Side-chain substitutions in a nanobody designed against a DUF4232 protein

The target is a DUF4232 domain-containing protein from Nocardiopsaceae.

Target sequence: MAAPEQPEDACRPQDVVATVEVDRTDYPAGVSPRITVTVVNTGAQTCTVDVSPESMELRITSGDDRIFSTADCVEGQSRDREQLHRGVPVTRTVEWDRTRSWTDCRDADVAARSGTYVATLHSDYDEGAEQQVFRLN

Starting nanobody, numbered sequentially rather than by an antibody scheme: QVQLQESGGGLVQPGGSLRLSCAASGFTSTTYVDSWVRQAPGEGREWVSTILGSRGSTYYADSVKGRFTIARDNVKNTLYLLMDSLKSDDTAVYYCARYGVFEGGKRYWGQGTQVTVSS

The predicted pose of the binder on its target:
Amino acid sequence: MAAPEQPEDACRPQDVVATVEVDRTDYPAGVSPRITVTVVNTGAQTCTVDVSPESMELRITSGDDRIFSTADCVEGQSRDREQLHRGVPVTRTVEWDRTRSWTDCRDADVAARSGTYVATLHSDYDEGAEQQVFRLN
Amino acid sequence: QVQLQESGGGLVQPGGSLRLSCAASGFTSTTYVDSWVRQAPGEGREWVSTILGSRGSTYYADSVKGRFTIARDNVKNTLYLLMDSLKSDDTAVYYCARYGVFEGGKRYWGQGTQVTVSS
């Protein structure tokens, strides 16, 4: 991917670091996890990253079971482009209501059960992003 | 009341070493992006290094790679910049900056510490 020359040019994956953080490792019943993606441009040129839920997908799993994704059933075409100045972090926080989501958008209101969950980032910029483990009670 | 306080700057000869410290107090979260930024006389601010994520991943400007090391001690709530092989071009006021991941993007700055590399 070519190096950005203008602020509106896309950031190269090697120039962006992304992390996922959860605000607790253990959530009482009824408490929604807050999950934040942070991106930082470590390259020399200000460049643009799309931080929309589709492009910076947070996926929550339990064991082999896919529970939730920020990319499921997003209405309309949603883009969230941010210019990343060198070293200045940009964040986006998702508050998960502890309800399963489905790629086929089925009309099912299924609560996530108590247990251990993993939040993982799926993105063009996800190299090196560590998954986050948390518990629901 | 939150505060960042840098220390450890001074006068050093080319090729020398310094360790900068940034003591953080009054912060209640455990999740931050921490950076060193420097400003030479007559210049804009230059990003130097960042440490982020739960595992403390580190990143450096090309001008300092291999010579500088950022570290964070979460027990002492202190950020460090270990500077080796210092050059005259490293002369600047060094600031620590802290960004609260769960605080809506709020960024905090220290007052700065002067590093002078001169023969």

All structures and binding effects described here are model predictions, and experiments might show something different.

The first variant carries S54E in the nanobody's CDR2, where Ser54 is linked to the target's Glu21 by a backbone hydrogen bond. It is predicted to bind more tightly than the starting design and becomes the parent for the next substitution. Glu54 gives up that hydrogen bond and only grazes target Glu21 and Gln132, while the binder's Tyr99 loses contact with target Thr91. These contacts do not explain the gain.

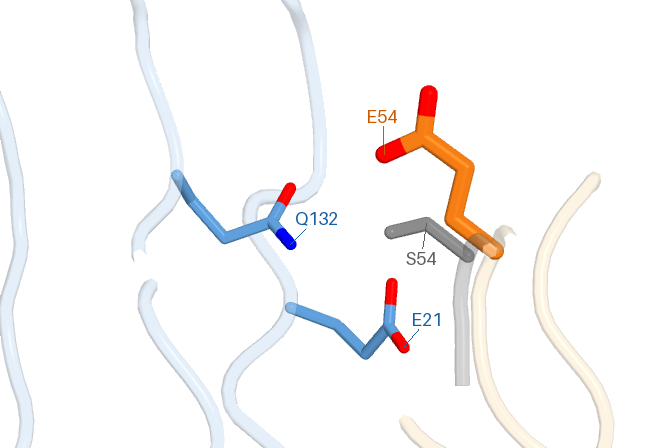
S54E near target Glu21 and Gln132, with the old side chain in gray, the new one in orange and target residues in blue. Throughout, dashed lines are the polar contacts of just the one model drawn; only those that persist from model to model count as bonds in the text.

In CDR3, Y99L replaces a tyrosine that rests against the target's Pro89. The variant is predicted to bind far more tightly, and Leu99 is carried forward with Glu54. Leucine touches both Pro89 and Thr91 of the target. Elsewhere, the binder's Val101 gains a backbone hydrogen bond with target Thr36, and its Arg107 gains a hydrogen bond to the backbone of target Gly87. An aliphatic side chain suits the nonpolar proline ring, and removing the bulkier tyrosine may let CDR3 settle closer to the target.

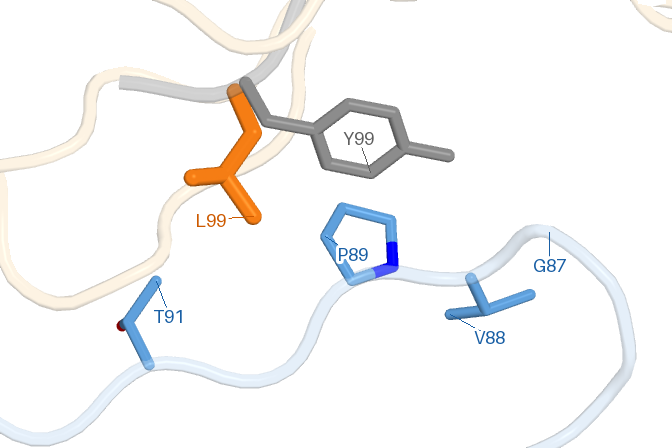
Y99L beside target Gly87, Val88, Pro89 and Thr91.

E54R reverses the charge of the binder's Glu54, which makes only glancing contact with target Glu21 and Gln132. Predicted binding is about the same, so the parent keeps glutamate. Arg54 forms a salt bridge and a backbone hydrogen bond with target Glu21, as well as a hydrogen bond to the backbone of target Val22. The cost of removing water from charged groups and immobilizing a long side chain may cancel these additions. Since opposite charges fare alike, the earlier advantage over serine is unlikely to depend on a negative charge.

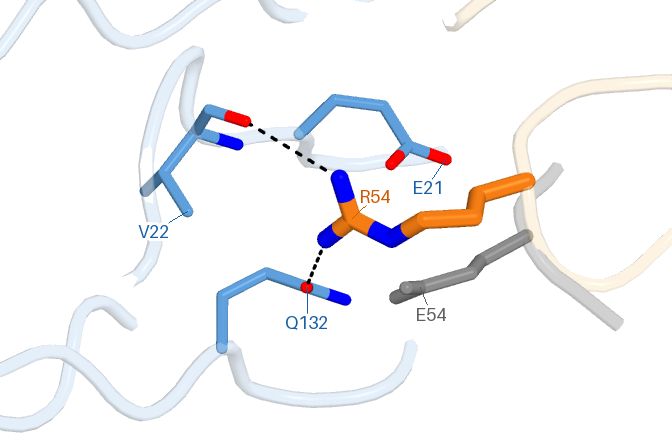
E54R with target Glu21, Val22 and Gln132.

The neighboring binder residue, Arg55, lies against Glu130 in a target loop and forms a salt bridge with it. With R55H, the nanobody is predicted to bind far more weakly, and arginine stays. His55 still touches Glu130, but through a hydrogen bond in place of the salt bridge. Histidine is shorter and mostly uncharged at neutral pH, so loss of the charge pair is a likely cause. The binder's Glu54 also gains a backbone hydrogen bond with target Glu21 while their negative charges come close, and its Val101 loses the backbone hydrogen bond with target Thr36.

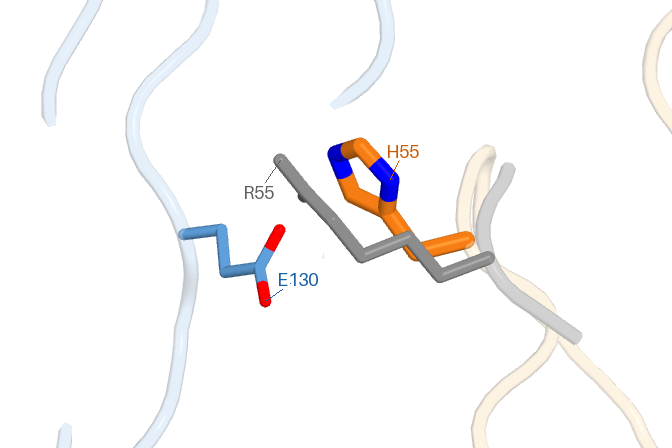
R55H next to target Glu130.

F102Y adds a hydroxyl group to Phe102 of CDR3. This residue lies across target Glu21, Val22, Asp23, Arg34, Ile35 and Thr36, and shares a backbone hydrogen bond with Arg34. The variant is predicted to bind much more weakly and is set aside. Its position on the target cannot be modelled reliably, so the contacts of Tyr102 are unknown. One possibility is that the phenyl ring fits too closely to leave room, or a bonding partner, for a polar group at its tip.

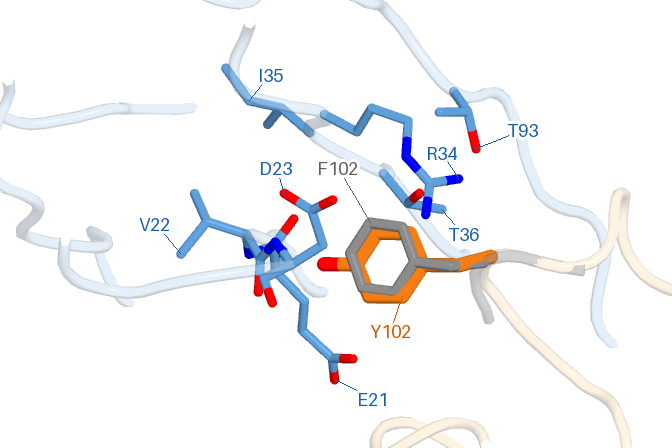
F102Y laid onto the parent's pose, among target Glu21, Val22, Asp23, Arg34, Ile35 and Thr36.

Leu52 in CDR2 sits against Val17 and Thr19 on a target strand, and L52W puts the largest aromatic side chain in its place. This nanobody is predicted to bind far more weakly, leaving the parent unchanged. No dependable bound arrangement emerges. Tryptophan is hydrophobic, as leucine is, but its broad, rigid ring system probably cannot fit against this part of the strand.

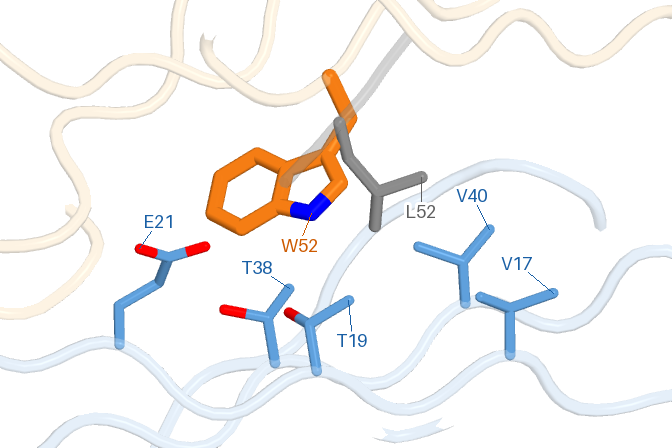
L52W with target Val17, Thr19, Glu21, Thr38 and Val40.

Y59A removes the aromatic ring from Tyr59, a CDR2 residue in contact with target Val17 and Thr42. The prediction shows essentially no change in binding, and the parent retains tyrosine. Ala59 scarcely reaches either target residue, which suggests that the ring contributes little net binding energy. A residue can be part of an interface without being one of its supports.

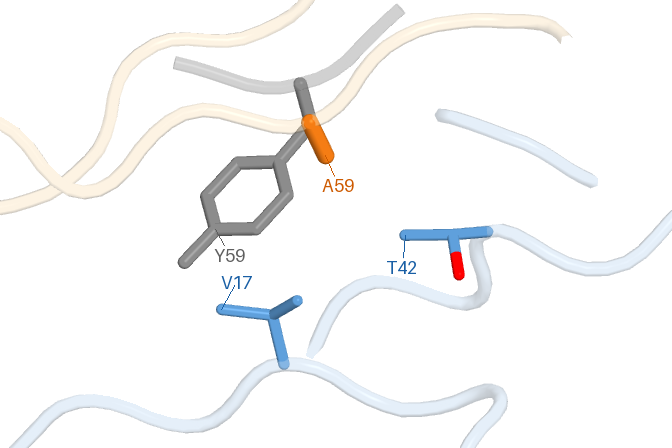
Y59A beside target Val17 and Thr42.

In CDR1, T31N exchanges one small polar residue for another at Thr31, which touches the target's Glu21. The variant is predicted to bind much more weakly and is not kept. Asn31 maintains the contact and adds a hydrogen bond to Glu21. In CDR3, however, Val101 loses its backbone hydrogen bond with target Thr36, and Phe102 parts from target Ile35. The new local bond may come at the price of a poorer fit for CDR3, although these changes account only loosely for so large an effect.

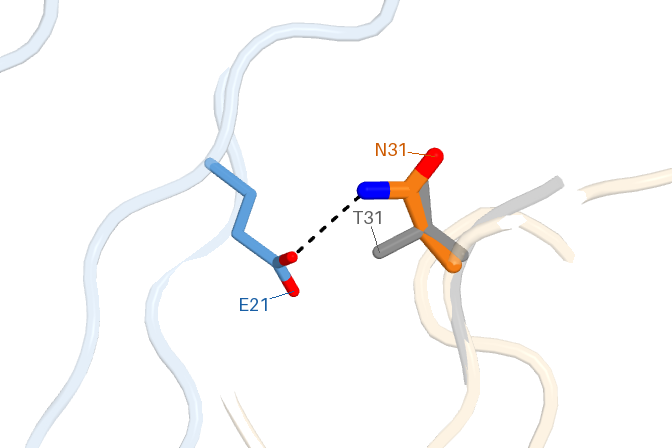
T31N next to target Glu21.

L52I replaces the binder's Leu52, still resting on target Val17 and Thr19, with its isomer. The result is predicted to bind more weakly, so leucine remains. Ile52 keeps the contact with Thr19 but trades Val17 for target Thr38. Isoleucine branches nearer the backbone and so distributes the same volume differently. Shape appears to matter at this position even when size and hydrophobicity are preserved.

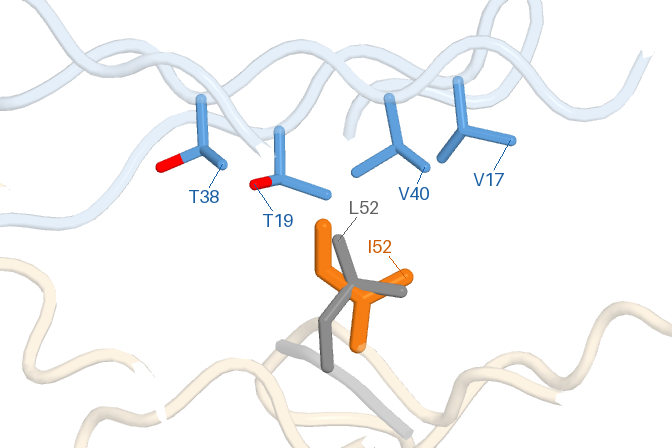
L52I among target Val17, Thr19, Thr38 and Val40.

T31R places a long, positively charged side chain where the binder's Thr31 meets target Glu21. This variant is predicted to bind more tightly and becomes the parent, now carrying Arg31, Glu54 and Leu99. Arg31 lies against Glu21 and forms a salt bridge with it, although the binder's Phe102 loses its backbone hydrogen bond with target Arg34. Charge complementarity, which neither threonine nor asparagine offers, is the likely benefit. Placement seems to count as well, since a salt bridge to the same glutamate from binder position 54 brings no predicted gain.

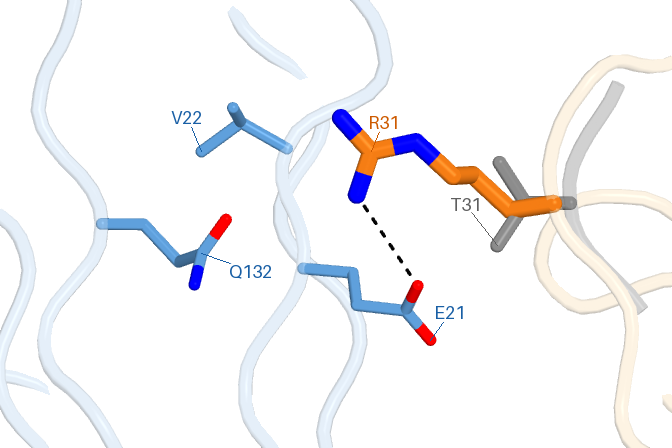
T31R with target Glu21, Val22 and Gln132.

In this parent, Leu99 of CDR3 contacts target Pro89, and L99M makes its side chain unbranched and more flexible. The variant is predicted to bind about as tightly as the parent, which keeps leucine. Met99 also rests on Pro89, while the binder's Phe102 regains the backbone hydrogen bond with target Arg34 and loses contact with target Ile35. The position seems to accept a medium-sized nonpolar side chain of either shape.

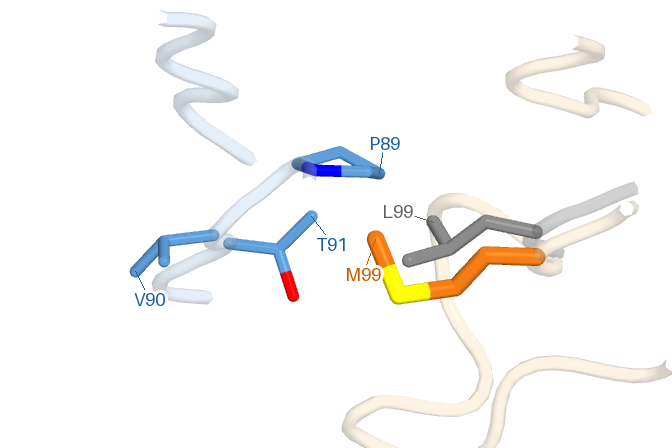
L99M beside target Pro89, Val90 and Thr91.

F102N substitutes a small amide for the binder's Phe102, which spans the target from Glu21 to Asp23 and from Arg34 to Thr36. The nanobody is now predicted to bind far more weakly, and phenylalanine is retained. The modelled complex is too uncertain for contacts to be assigned, but asparagine presumably cannot cover the surface that the ring does. Together with the tyrosine result, this suggests a need for both the size and the nonpolar character of phenylalanine.

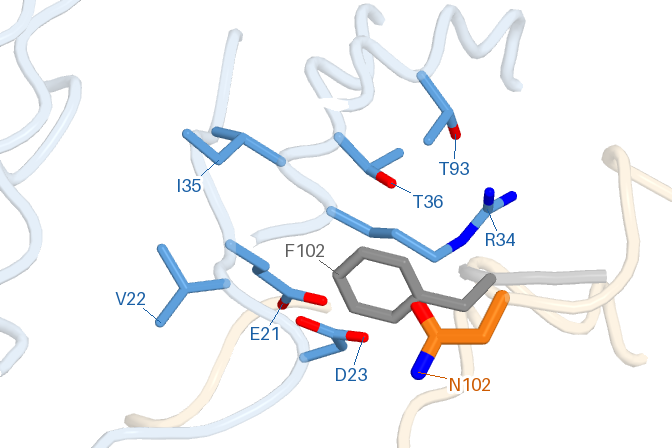
F102N among target Glu21, Val22, Asp23, Arg34, Ile35 and Thr36.

L52F introduces a phenyl ring where the binder's Leu52 meets target Val17 and Thr19. It is predicted to bind much more weakly than the parent and is dropped. Phe52 touches both of those residues and also reaches target Val40, so the contacts alone do not explain the loss. Given the results with tryptophan and isoleucine, a reasonable inference is that the space matches leucine closely and that a ring fits only at some cost to the surrounding interface.

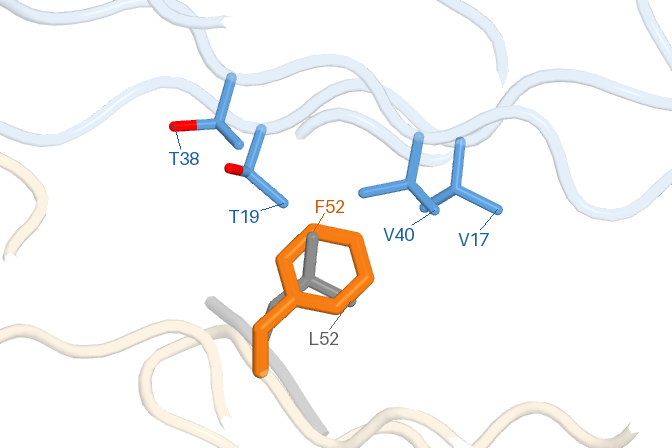
L52F with target Val17, Thr19, Thr38 and Val40.

V101I lengthens Val101 of CDR3 by a single carbon. The valine touches target Glu21 and Thr36 and shares a backbone hydrogen bond with the latter. The variant is predicted to bind more weakly, and valine stays. Ile101 still touches Thr36 but loses the hydrogen bond and the Glu21 contact. Elsewhere in the binder, Arg31 no longer lies closely against target Glu21 and Glu54 loses a hydrogen bond that it makes to target Gln132 in the parent, though Phe102 recovers its backbone bond with target Arg34. The extra bulk may nudge neighboring loops out of position.

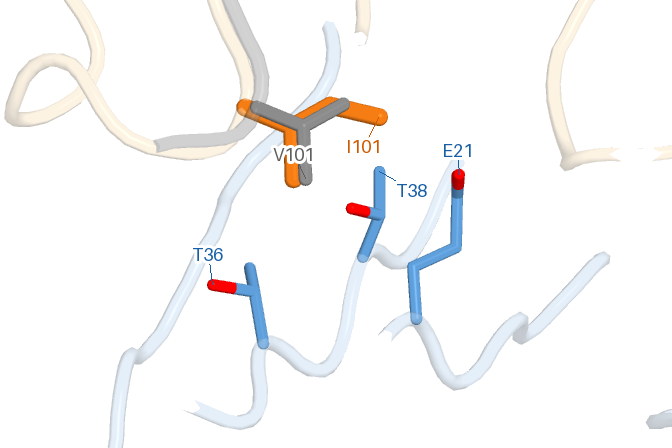
V101I near target Glu21, Thr36 and Thr38.

Val33 in CDR1 leans on the target's Pro89, and V33Y replaces it with a large aromatic residue. With this substitution the nanobody is predicted to bind far more weakly, so the parent stands. The variant has no trustworthy placement on the target. Because the binder's Val33 and Leu99 contact the same proline, there may simply be too little room for a tyrosine ring.

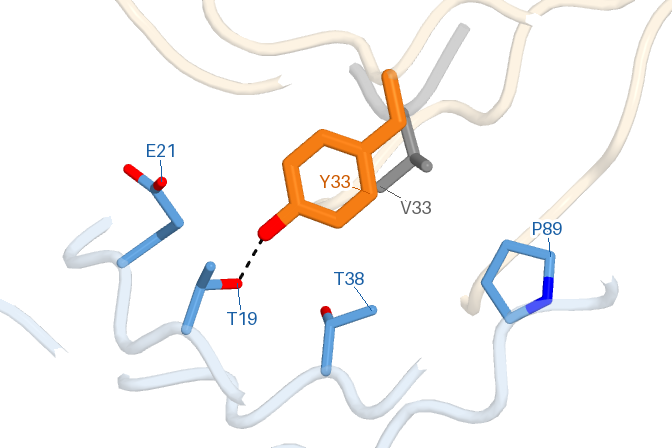
V33Y with target Thr19, Glu21, Thr38 and Pro89.

R107W changes Arg107 of CDR3, which in the current parent only brushes target Val88 and Pro89. The variant is predicted to bind much more weakly and is not carried forward. Its bound structure is uncertain, and the sparse contacts of arginine do little to explain the size of the effect. Tryptophan might crowd the target loop or alter the conformation of CDR3. Light contact is evidently no guarantee that a position can be changed freely.

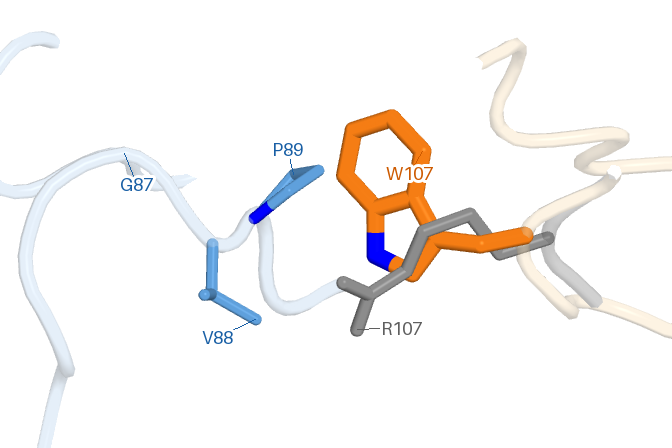
R107W laid onto the parent's pose, beside target Gly87, Val88 and Pro89.

The best design of the series combines T31R, S54E and Y99L. It is predicted to bind far more tightly than the starting nanobody, and its interface is modelled with confidence.

Final sequence: QVQLQESGGGLVQPGGSLRLSCAASGFTSTRYVDSWVRQAPGEGREWVSTILGERGSTYYADSVKGRFTIARDNVKNTLYLLMDSLKSDDTAVYYCARLGVFEGGKRYWGQGTQVTVSS

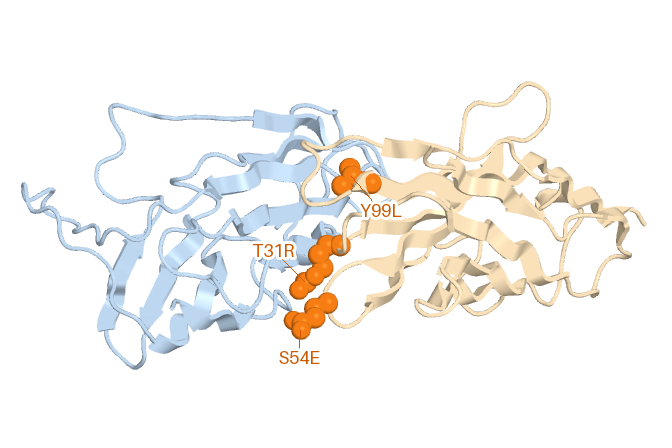
The whole final complex, with the target in pale blue, the binder in pale orange and the side chains that differ from the start as orange spheres.

For this target, the predictions favor a binder with closely fitted nonpolar side chains. Phenylalanine at binder position 102 covers the target surface formed by Glu21 to Asp23 and Arg34 to Thr36, and valine at 101 sits beside it with a backbone hydrogen bond to Thr36. Leucine at binder position 52 suits target Val17 and Thr19. Target Pro89 is best met by a small valine at binder position 33 together with leucine or methionine at 99.

The predictions also favor positive charge opposite the target's glutamates, with binder Arg31 paired to Glu21 and binder Arg55 to Glu130. Binder position 54 accepts glutamate or arginine about equally, and position 59 tolerates the loss of its ring. The binder changes to avoid are aromatic bulk at 33, 52, 99 or 107, isoleucine at 52 or 101, a more polar residue at 102, and a plain hydrogen bond where 31 or 55 could form a salt bridge. Throughout, predicted binding appears to follow shape and well-placed charge more closely than the sheer number of contacts.